Editing a minibinder against a tetracycline repressor-like protein

The target was a tetracycline repressor-like C-terminal domain-containing protein.

Target sequence: MDKKTIRDAYKTYWLENGKKPVSVYTFCQQLNITETAFYDNYSAFEAVDKDIWLSFFEDTLHKLKEDETYRNYSVREKLLTFYFVWVQQLRENRSFILLQKEQYLAPTTHLRKLENFRIAFYDYIRELLKEGYQTGEVKERKFISDQYVHGFWLQALFVLRYWIKDSSDRFEMTDAAIEKAVNLSFQFISSNTLDGLLDFGKFMFAGK

Starting minibinder sequence: MTKKQILAAILLGQFSAALSFIAEQADDDDSSFSREEVEKLFAEEAEKVLDEDDEDGPDKMADVFFKVLDKVKEKKK

All structures were predicted, and every binding outcome was computed from those models rather than measured.

The first mutant combined Ile6→Ala/Leu11→Phe/Pro58→Glu. On binder helix 1, Ile6 had rested against target Ile144, and Leu11 against target Gly151 and Leu154, while Pro58 on helix 3 had touched target His150. Predicted affinity rose over the starting design, and this mutant became the baseline. Binder Phe11 kept the leucine's partners and also reached target His150, which Glu58 still touched, whereas Ala6 made only glancing contacts. The larger ring may have covered the target helix more fully, but no single edit could be given the credit.

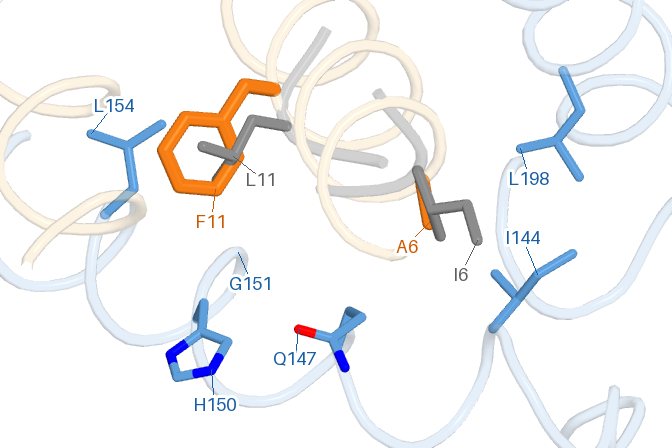
Leu11→Phe and Ile6→Ala near target Ile144, His150, Gly151 and Leu154, with old side chains in gray, new ones in orange and target residues in blue. Each close-up shows one of several predicted models, with close polar atoms joined by dashes; only those that persist from model to model count as bonds in the text.

Ile10→Leu/Gln25→Trp/Phe66→Asp came next. On helix 1, Ile10 had contacted target Gln147 and Tyr148, and Gln25 target Met173. Phe66 on helix 3 had nestled among target Thr109, Leu154, Leu157, Phe158 and Arg161. Predicted affinity fell sharply, and the baseline was kept. The mutant could not be placed reliably on the target. Putting a small, charged aspartate into a largely hydrophobic patch was a plausible cause, since burying a charge strips away its water, although the other edits may have contributed.

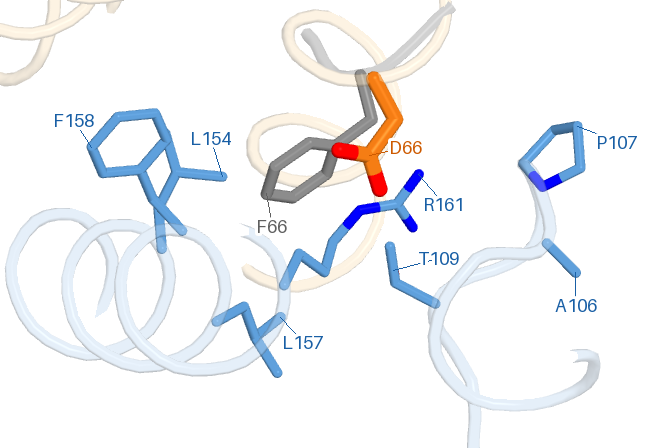
Phe66→Asp, overlaid on the baseline pose, with target Thr109, Leu154, Leu157, Phe158 and Arg161.

Gly13→Ala/Gln14→Asn altered the middle of helix 1. Gly13 had grazed target Phe188 and Leu197, while Gln14 had touched target Leu154 and hydrogen-bonded to the backbone of target Gly151. Predicted binding was essentially unchanged, and neither edit was retained. Binder Ala13 now leaned on target Phe188, and the shorter Asn14 stayed against target Leu154 without the hydrogen bond. Either the two effects offset each other or neither mattered much.

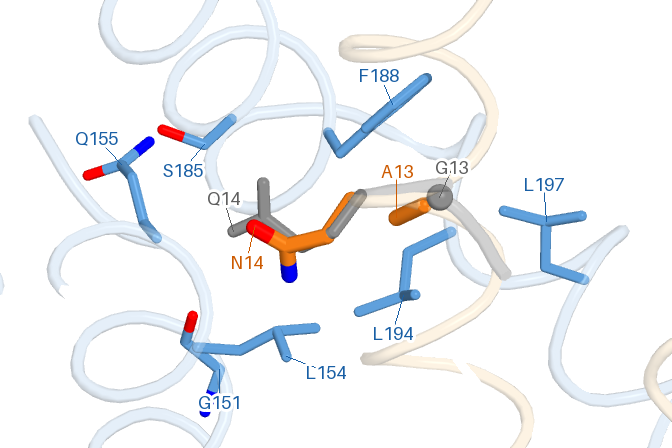
Gln14→Asn and Gly13→Ala with target Gly151, Leu154, Gln155 and Phe188.

Glu24→Tyr/Leu50→Ile/Phe66→Ile made one edit in each binder helix. Glu24 had formed a salt bridge with target Lys180, Leu50 had lain against target Phe205, and Phe66 had occupied the patch around target Leu157 and Phe158. The mutant scored far below the baseline and was discarded. Its model gave no dependable contacts. Isoleucine kept position 66 hydrophobic, so the size and flat shape of the ring may have mattered, but losing the salt bridge or reshaping position 50 could also have been responsible.

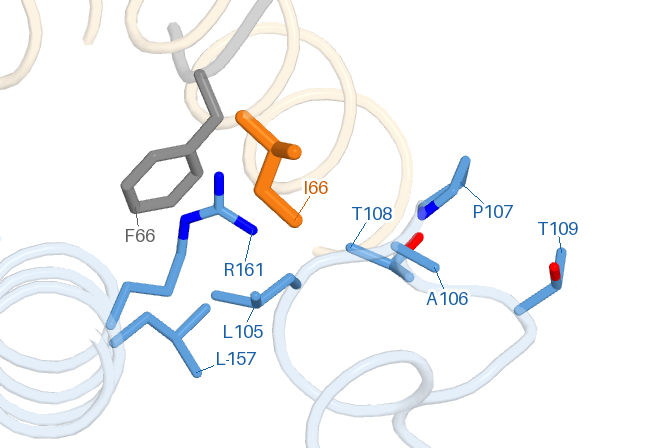
Phe66→Ile with target Pro107, Thr109, Leu157 and Arg161.

The single edit Lys3→Phe replaced a residue at the start of helix 1 that had lain alongside target Gln147. The modelled interaction got much weaker, so the lysine stayed. No convincing bound arrangement emerged, and one lost contact hardly explained so large a drop. A rigid, nonpolar ring may have suited this polar neighbour less well than a flexible lysine.

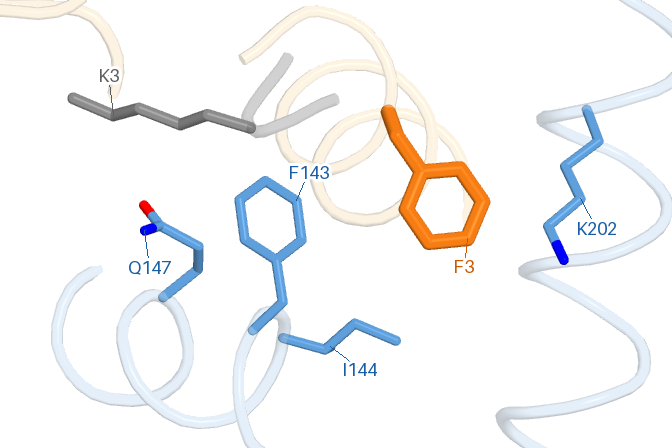
Lys3→Phe, overlaid on the baseline pose, with target Phe143, Ile144, Gln147 and Lys202.

In Leu50→Lys/Asp63→Pro, the old helix 2 leucine had touched target Phe205, and the helix 3 aspartate had met a target loop, contacting Thr108 and hydrogen-bonding to Thr109. The pair was predicted to impair binding severely and was dropped. The binder's position became uncertain. Proline lacks the aspartate's hydrogen-bonding side chain and tends to distort helices, while lysine brought charge to a hydrophobic contact, so either edit could have done the damage.

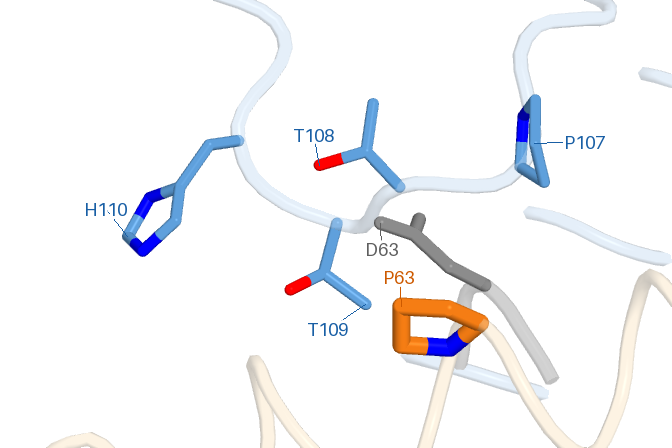
Asp63→Pro with target Pro107, Thr108, Thr109 and His110.

Ala17→Val/Asp59→Ser followed. Ala17 on helix 1 had sat against target Leu184, and Asp59 on helix 3 had made a salt bridge with target Arg118 and a hydrogen bond with target His110. Predicted binding was reduced, leaving the baseline in place. Binder Val17 added a contact with target Ala181, but Ser59 exchanged both polar interactions for a backbone hydrogen bond to target Thr108. The lost charge pair may have outweighed the gains, which included a salt bridge between binder Asp51 and target Lys208.

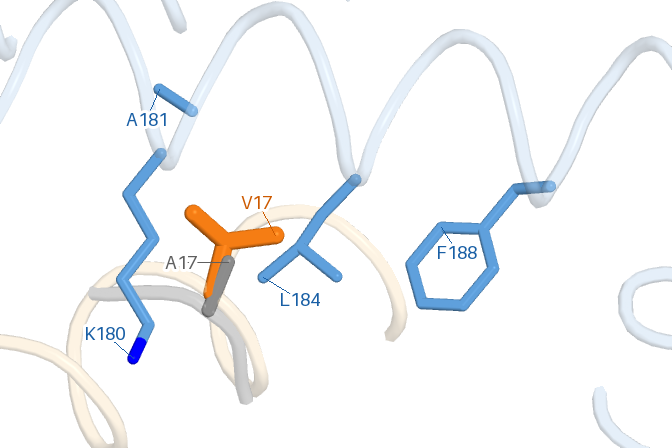
Ala17→Val with target Lys180, Ala181, Leu184 and Phe188.

Gly13→Ala was then tried alone, at the helix 1 site that had only brushed target Phe188 and Leu197. It scored about level with the baseline and was not carried forward. The new methyl group again met target Phe188, showing that an added contact need not raise predicted affinity. This also suggested that the earlier Gln14→Asn edit had been roughly neutral.

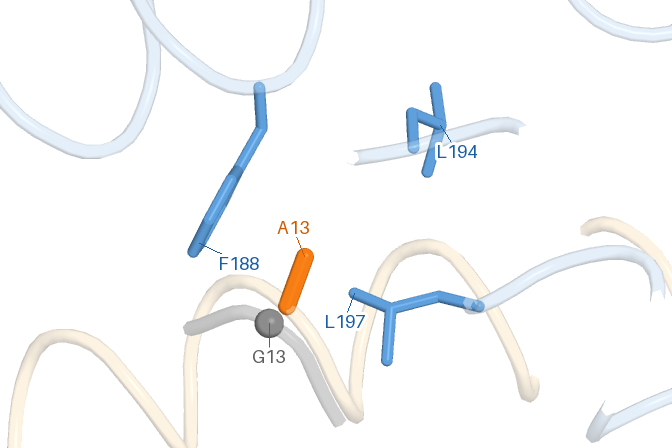
Gly13→Ala with target Phe188, Leu194 and Leu197.

Leu50→Met/Phe65→Gln/Asp70→Asn changed the helix 2 contact with target Phe205 and two residues of helix 3. There, Phe65 had touched target Leu154, and Asp70 had paired with the positive charge of target Arg161. Predicted affinity fell steeply, and the edits were set aside. With no trustworthy model of the complex, the cause remained open. Replacing an aromatic ring with a polar amide and neutralizing a salt bridge were both candidates.

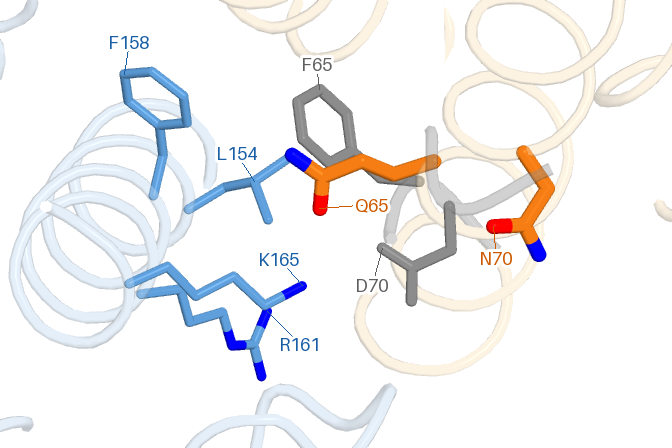
Phe65→Gln and Asp70→Asn with target Leu154, Phe158, Arg161 and Lys165.

Phe21→Met/Phe65→Ile swapped two rings for smaller hydrophobic side chains. Phe21 on helix 1 had been surrounded by target Tyr162, Met173, Ala176, Ala177 and Lys180, and Phe65 on helix 3 had rested on target Leu154. Predicted binding was greatly reduced, so both rings stayed. Binder Met21 touched target Phe158, Tyr162 and Ala177 but missed the rest of the ring's partners, while Ile65 kept target Leu154. Poorer filling of the pocket at position 21 seemed the likelier reason, though the edits were not separated.

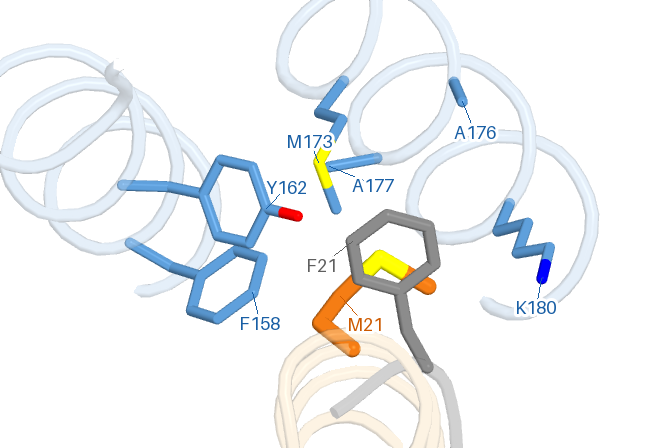
Phe21→Met with target Phe158, Tyr162, Met173, Ala176, Ala177 and Lys180.

Both edits of Ala62→Lys/Lys73→Ala lay on helix 3. Ala62 had lightly touched target Thr109 and Leu154, and Lys73 had sat near the like charge of target Lys165. The mutant scored far below the baseline and was not kept. No binding mode could be assigned with confidence. A long, charged side chain may not have fitted at position 62, masking any benefit from relieving the repulsion at 73.

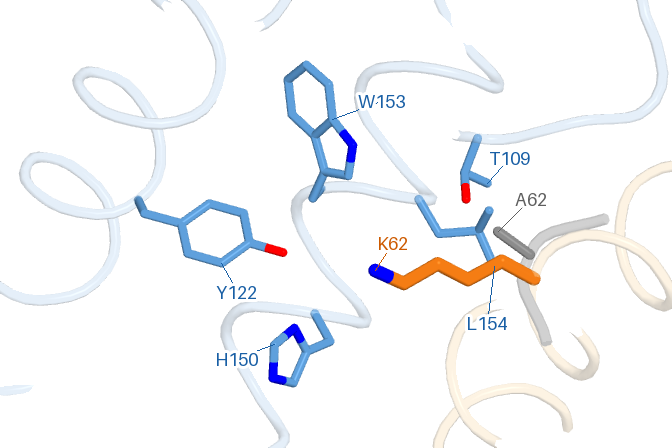
Ala62→Lys with target Thr109, Tyr122, His150, Trp153 and Leu154.

Glu47→Lys reversed a charge on helix 2, where the glutamate had touched target Phe205 and formed a salt bridge with target Lys208. The modelled interaction got stronger, and this mutant became the baseline. Binder Lys47 had no persistent target partner in that model, so the contacts did not explain the gain. A salt bridge to the target's terminal residue may have been worth little, as is common for exposed, mobile charge pairs.

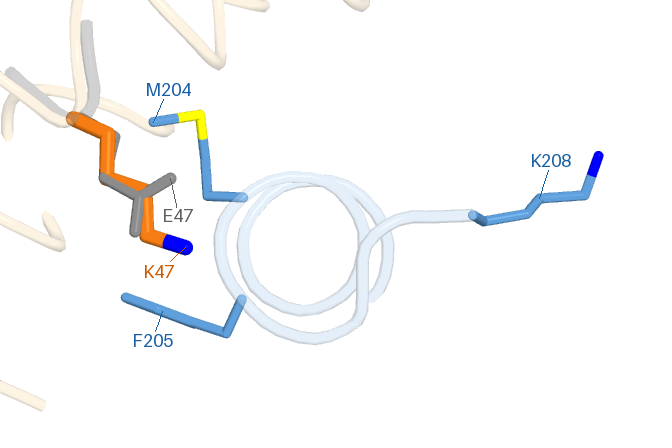
Glu47→Lys with target Met204, Phe205 and Lys208.

Glu24→Arg/Glu36→Trp replaced the helix 1 partner of target Lys180 and a helix 2 residue that had made no lasting target contact. Predicted affinity fell, and the baseline stood. Binder Arg24 merely skimmed target Met173 and Ala176, and Trp36 found no regular partner. The likely cost was trading a salt bridge for a positive charge near the target lysine, although an indirect effect of the tryptophan was possible.

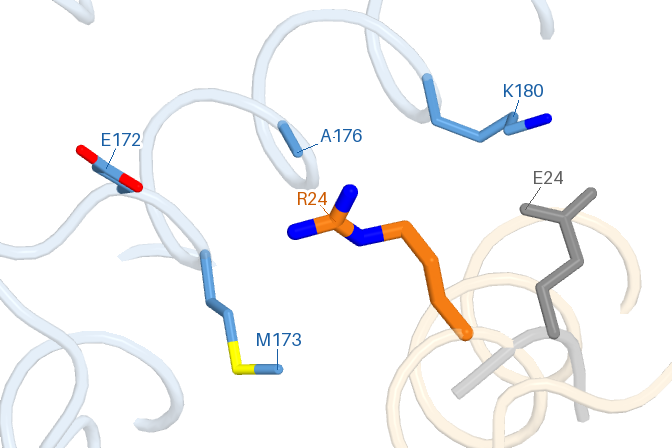
Glu24→Arg with target Glu172, Met173, Ala176 and Lys180.

Ile10→Phe/Glu24→Ala revisited two helix 1 sites. Ile10 had fitted against target Ile144, Gln147 and Tyr148, and Glu24 had paired with target Lys180. The edits were predicted to impair binding and were not adopted. Binder Phe10 kept target Tyr148 but otherwise switched to target Ile189 and Leu194, Ala24 lost the salt bridge, and binder Gln14 lost its hydrogen bond to target Gly151. The bulky ring may have shifted the helix, though the missing charge pair could also have accounted for the decline.

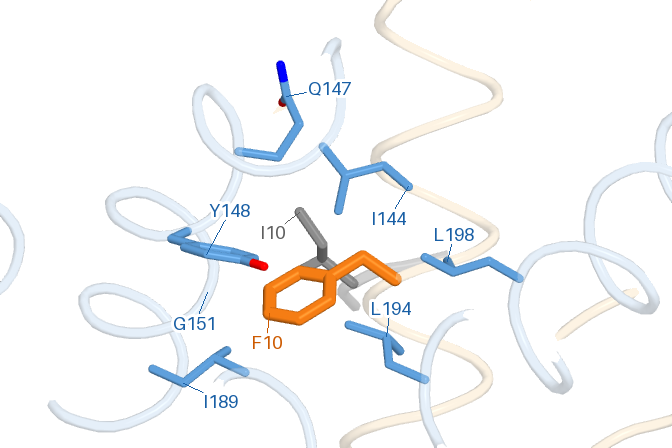
Ile10→Phe with target Ile144, Gln147, Tyr148, Ile189 and Leu194.

Ala9→Ile/Ile10→Val enlarged one helix 1 residue and trimmed its neighbour. Ala9 had touched target Phe200, and Ile10 target Ile144, Gln147 and Tyr148. Predicted binding was improved, and both edits entered the baseline. Binder Ile9 now spanned target Ile144, Gly201, Lys202 and Phe205, while Val10 preserved its predecessor's contacts. Nearby, binder Ala6 gained target Phe143, and binder Leu12 gained target Phe205. The isoleucine probably filled spare space between target helices, perhaps with room provided by the valine, but neither edit was tested alone.

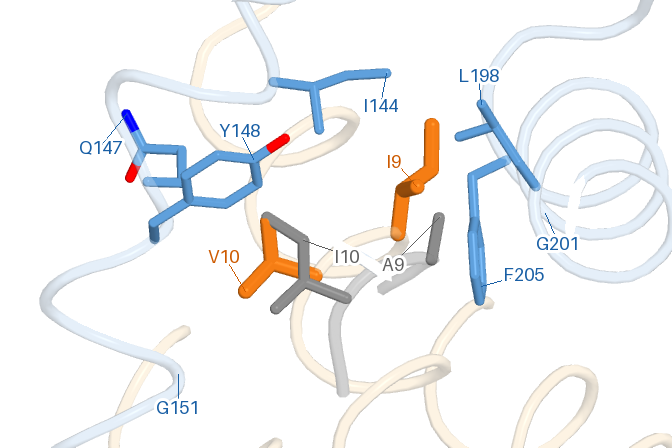
Ile10→Val and Ala9→Ile with target Ile144, Gln147, Tyr148, Gly201 and Phe205.

That mutant was the best design overall, carrying Ile6→Ala/Ala9→Ile/Ile10→Val/Leu11→Phe/Glu47→Lys/Pro58→Glu. Its predicted affinity was far above that of the start, and its interface was modelled with confidence. In this complex, binder Glu58 formed a salt bridge with target Arg118 and hydrogen bonds with target Tyr122 and His150, and binder Lys47 lay against target Phe205.

Final minibinder sequence: MTKKQALAIVFLGQFSAALSFIAEQADDDDSSFSREEVEKLFAEEAKKVLDEDDEDGEDKMADVFFKVLDKVKEKKK

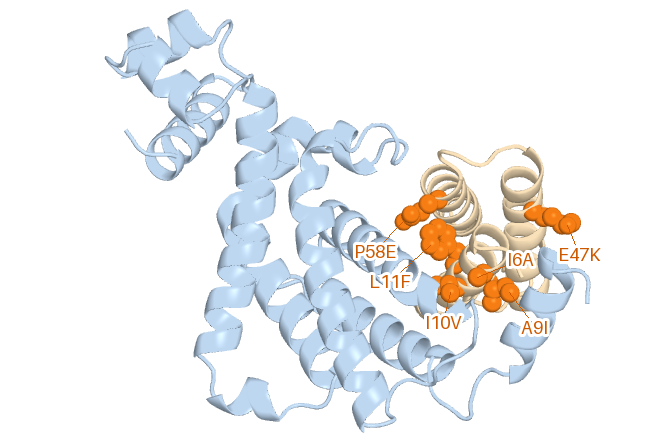
The whole final complex, with the target in pale blue, the binder in pale orange and the side chains that differ from the start as orange spheres.

Against this target, the predictions favored a broad hydrophobic face built from binder helices 1 and 3. It carried aromatic rings at position 11 against target His150 and Leu154, at 21 in the pocket around target Tyr162 and Ala177, and at 65 and 66 against target Leu154 and Phe158. Near target Ile144, the preferred combination was a small residue at 6, isoleucine at 9 and valine at 10, while binder Leu50 helped cover target Phe205. Around this face, the favored design had acidic side chains at 24 for target Lys180, at 58 and 59 for target Arg118, and at 63 for the target's Thr108 loop. Lysine was preferred to phenylalanine at 3 and to glutamate at 47, and conservative edits at 13 and 14 made little difference.

The predictions disfavored mutants that removed the rings at binder positions 21, 65 or 66, gave up the acids at 24 or 59, put proline at 63, or placed a large side chain at 10 or 62. Most of this evidence came from combined edits, so it supported the overall pattern more firmly than the role of any one position.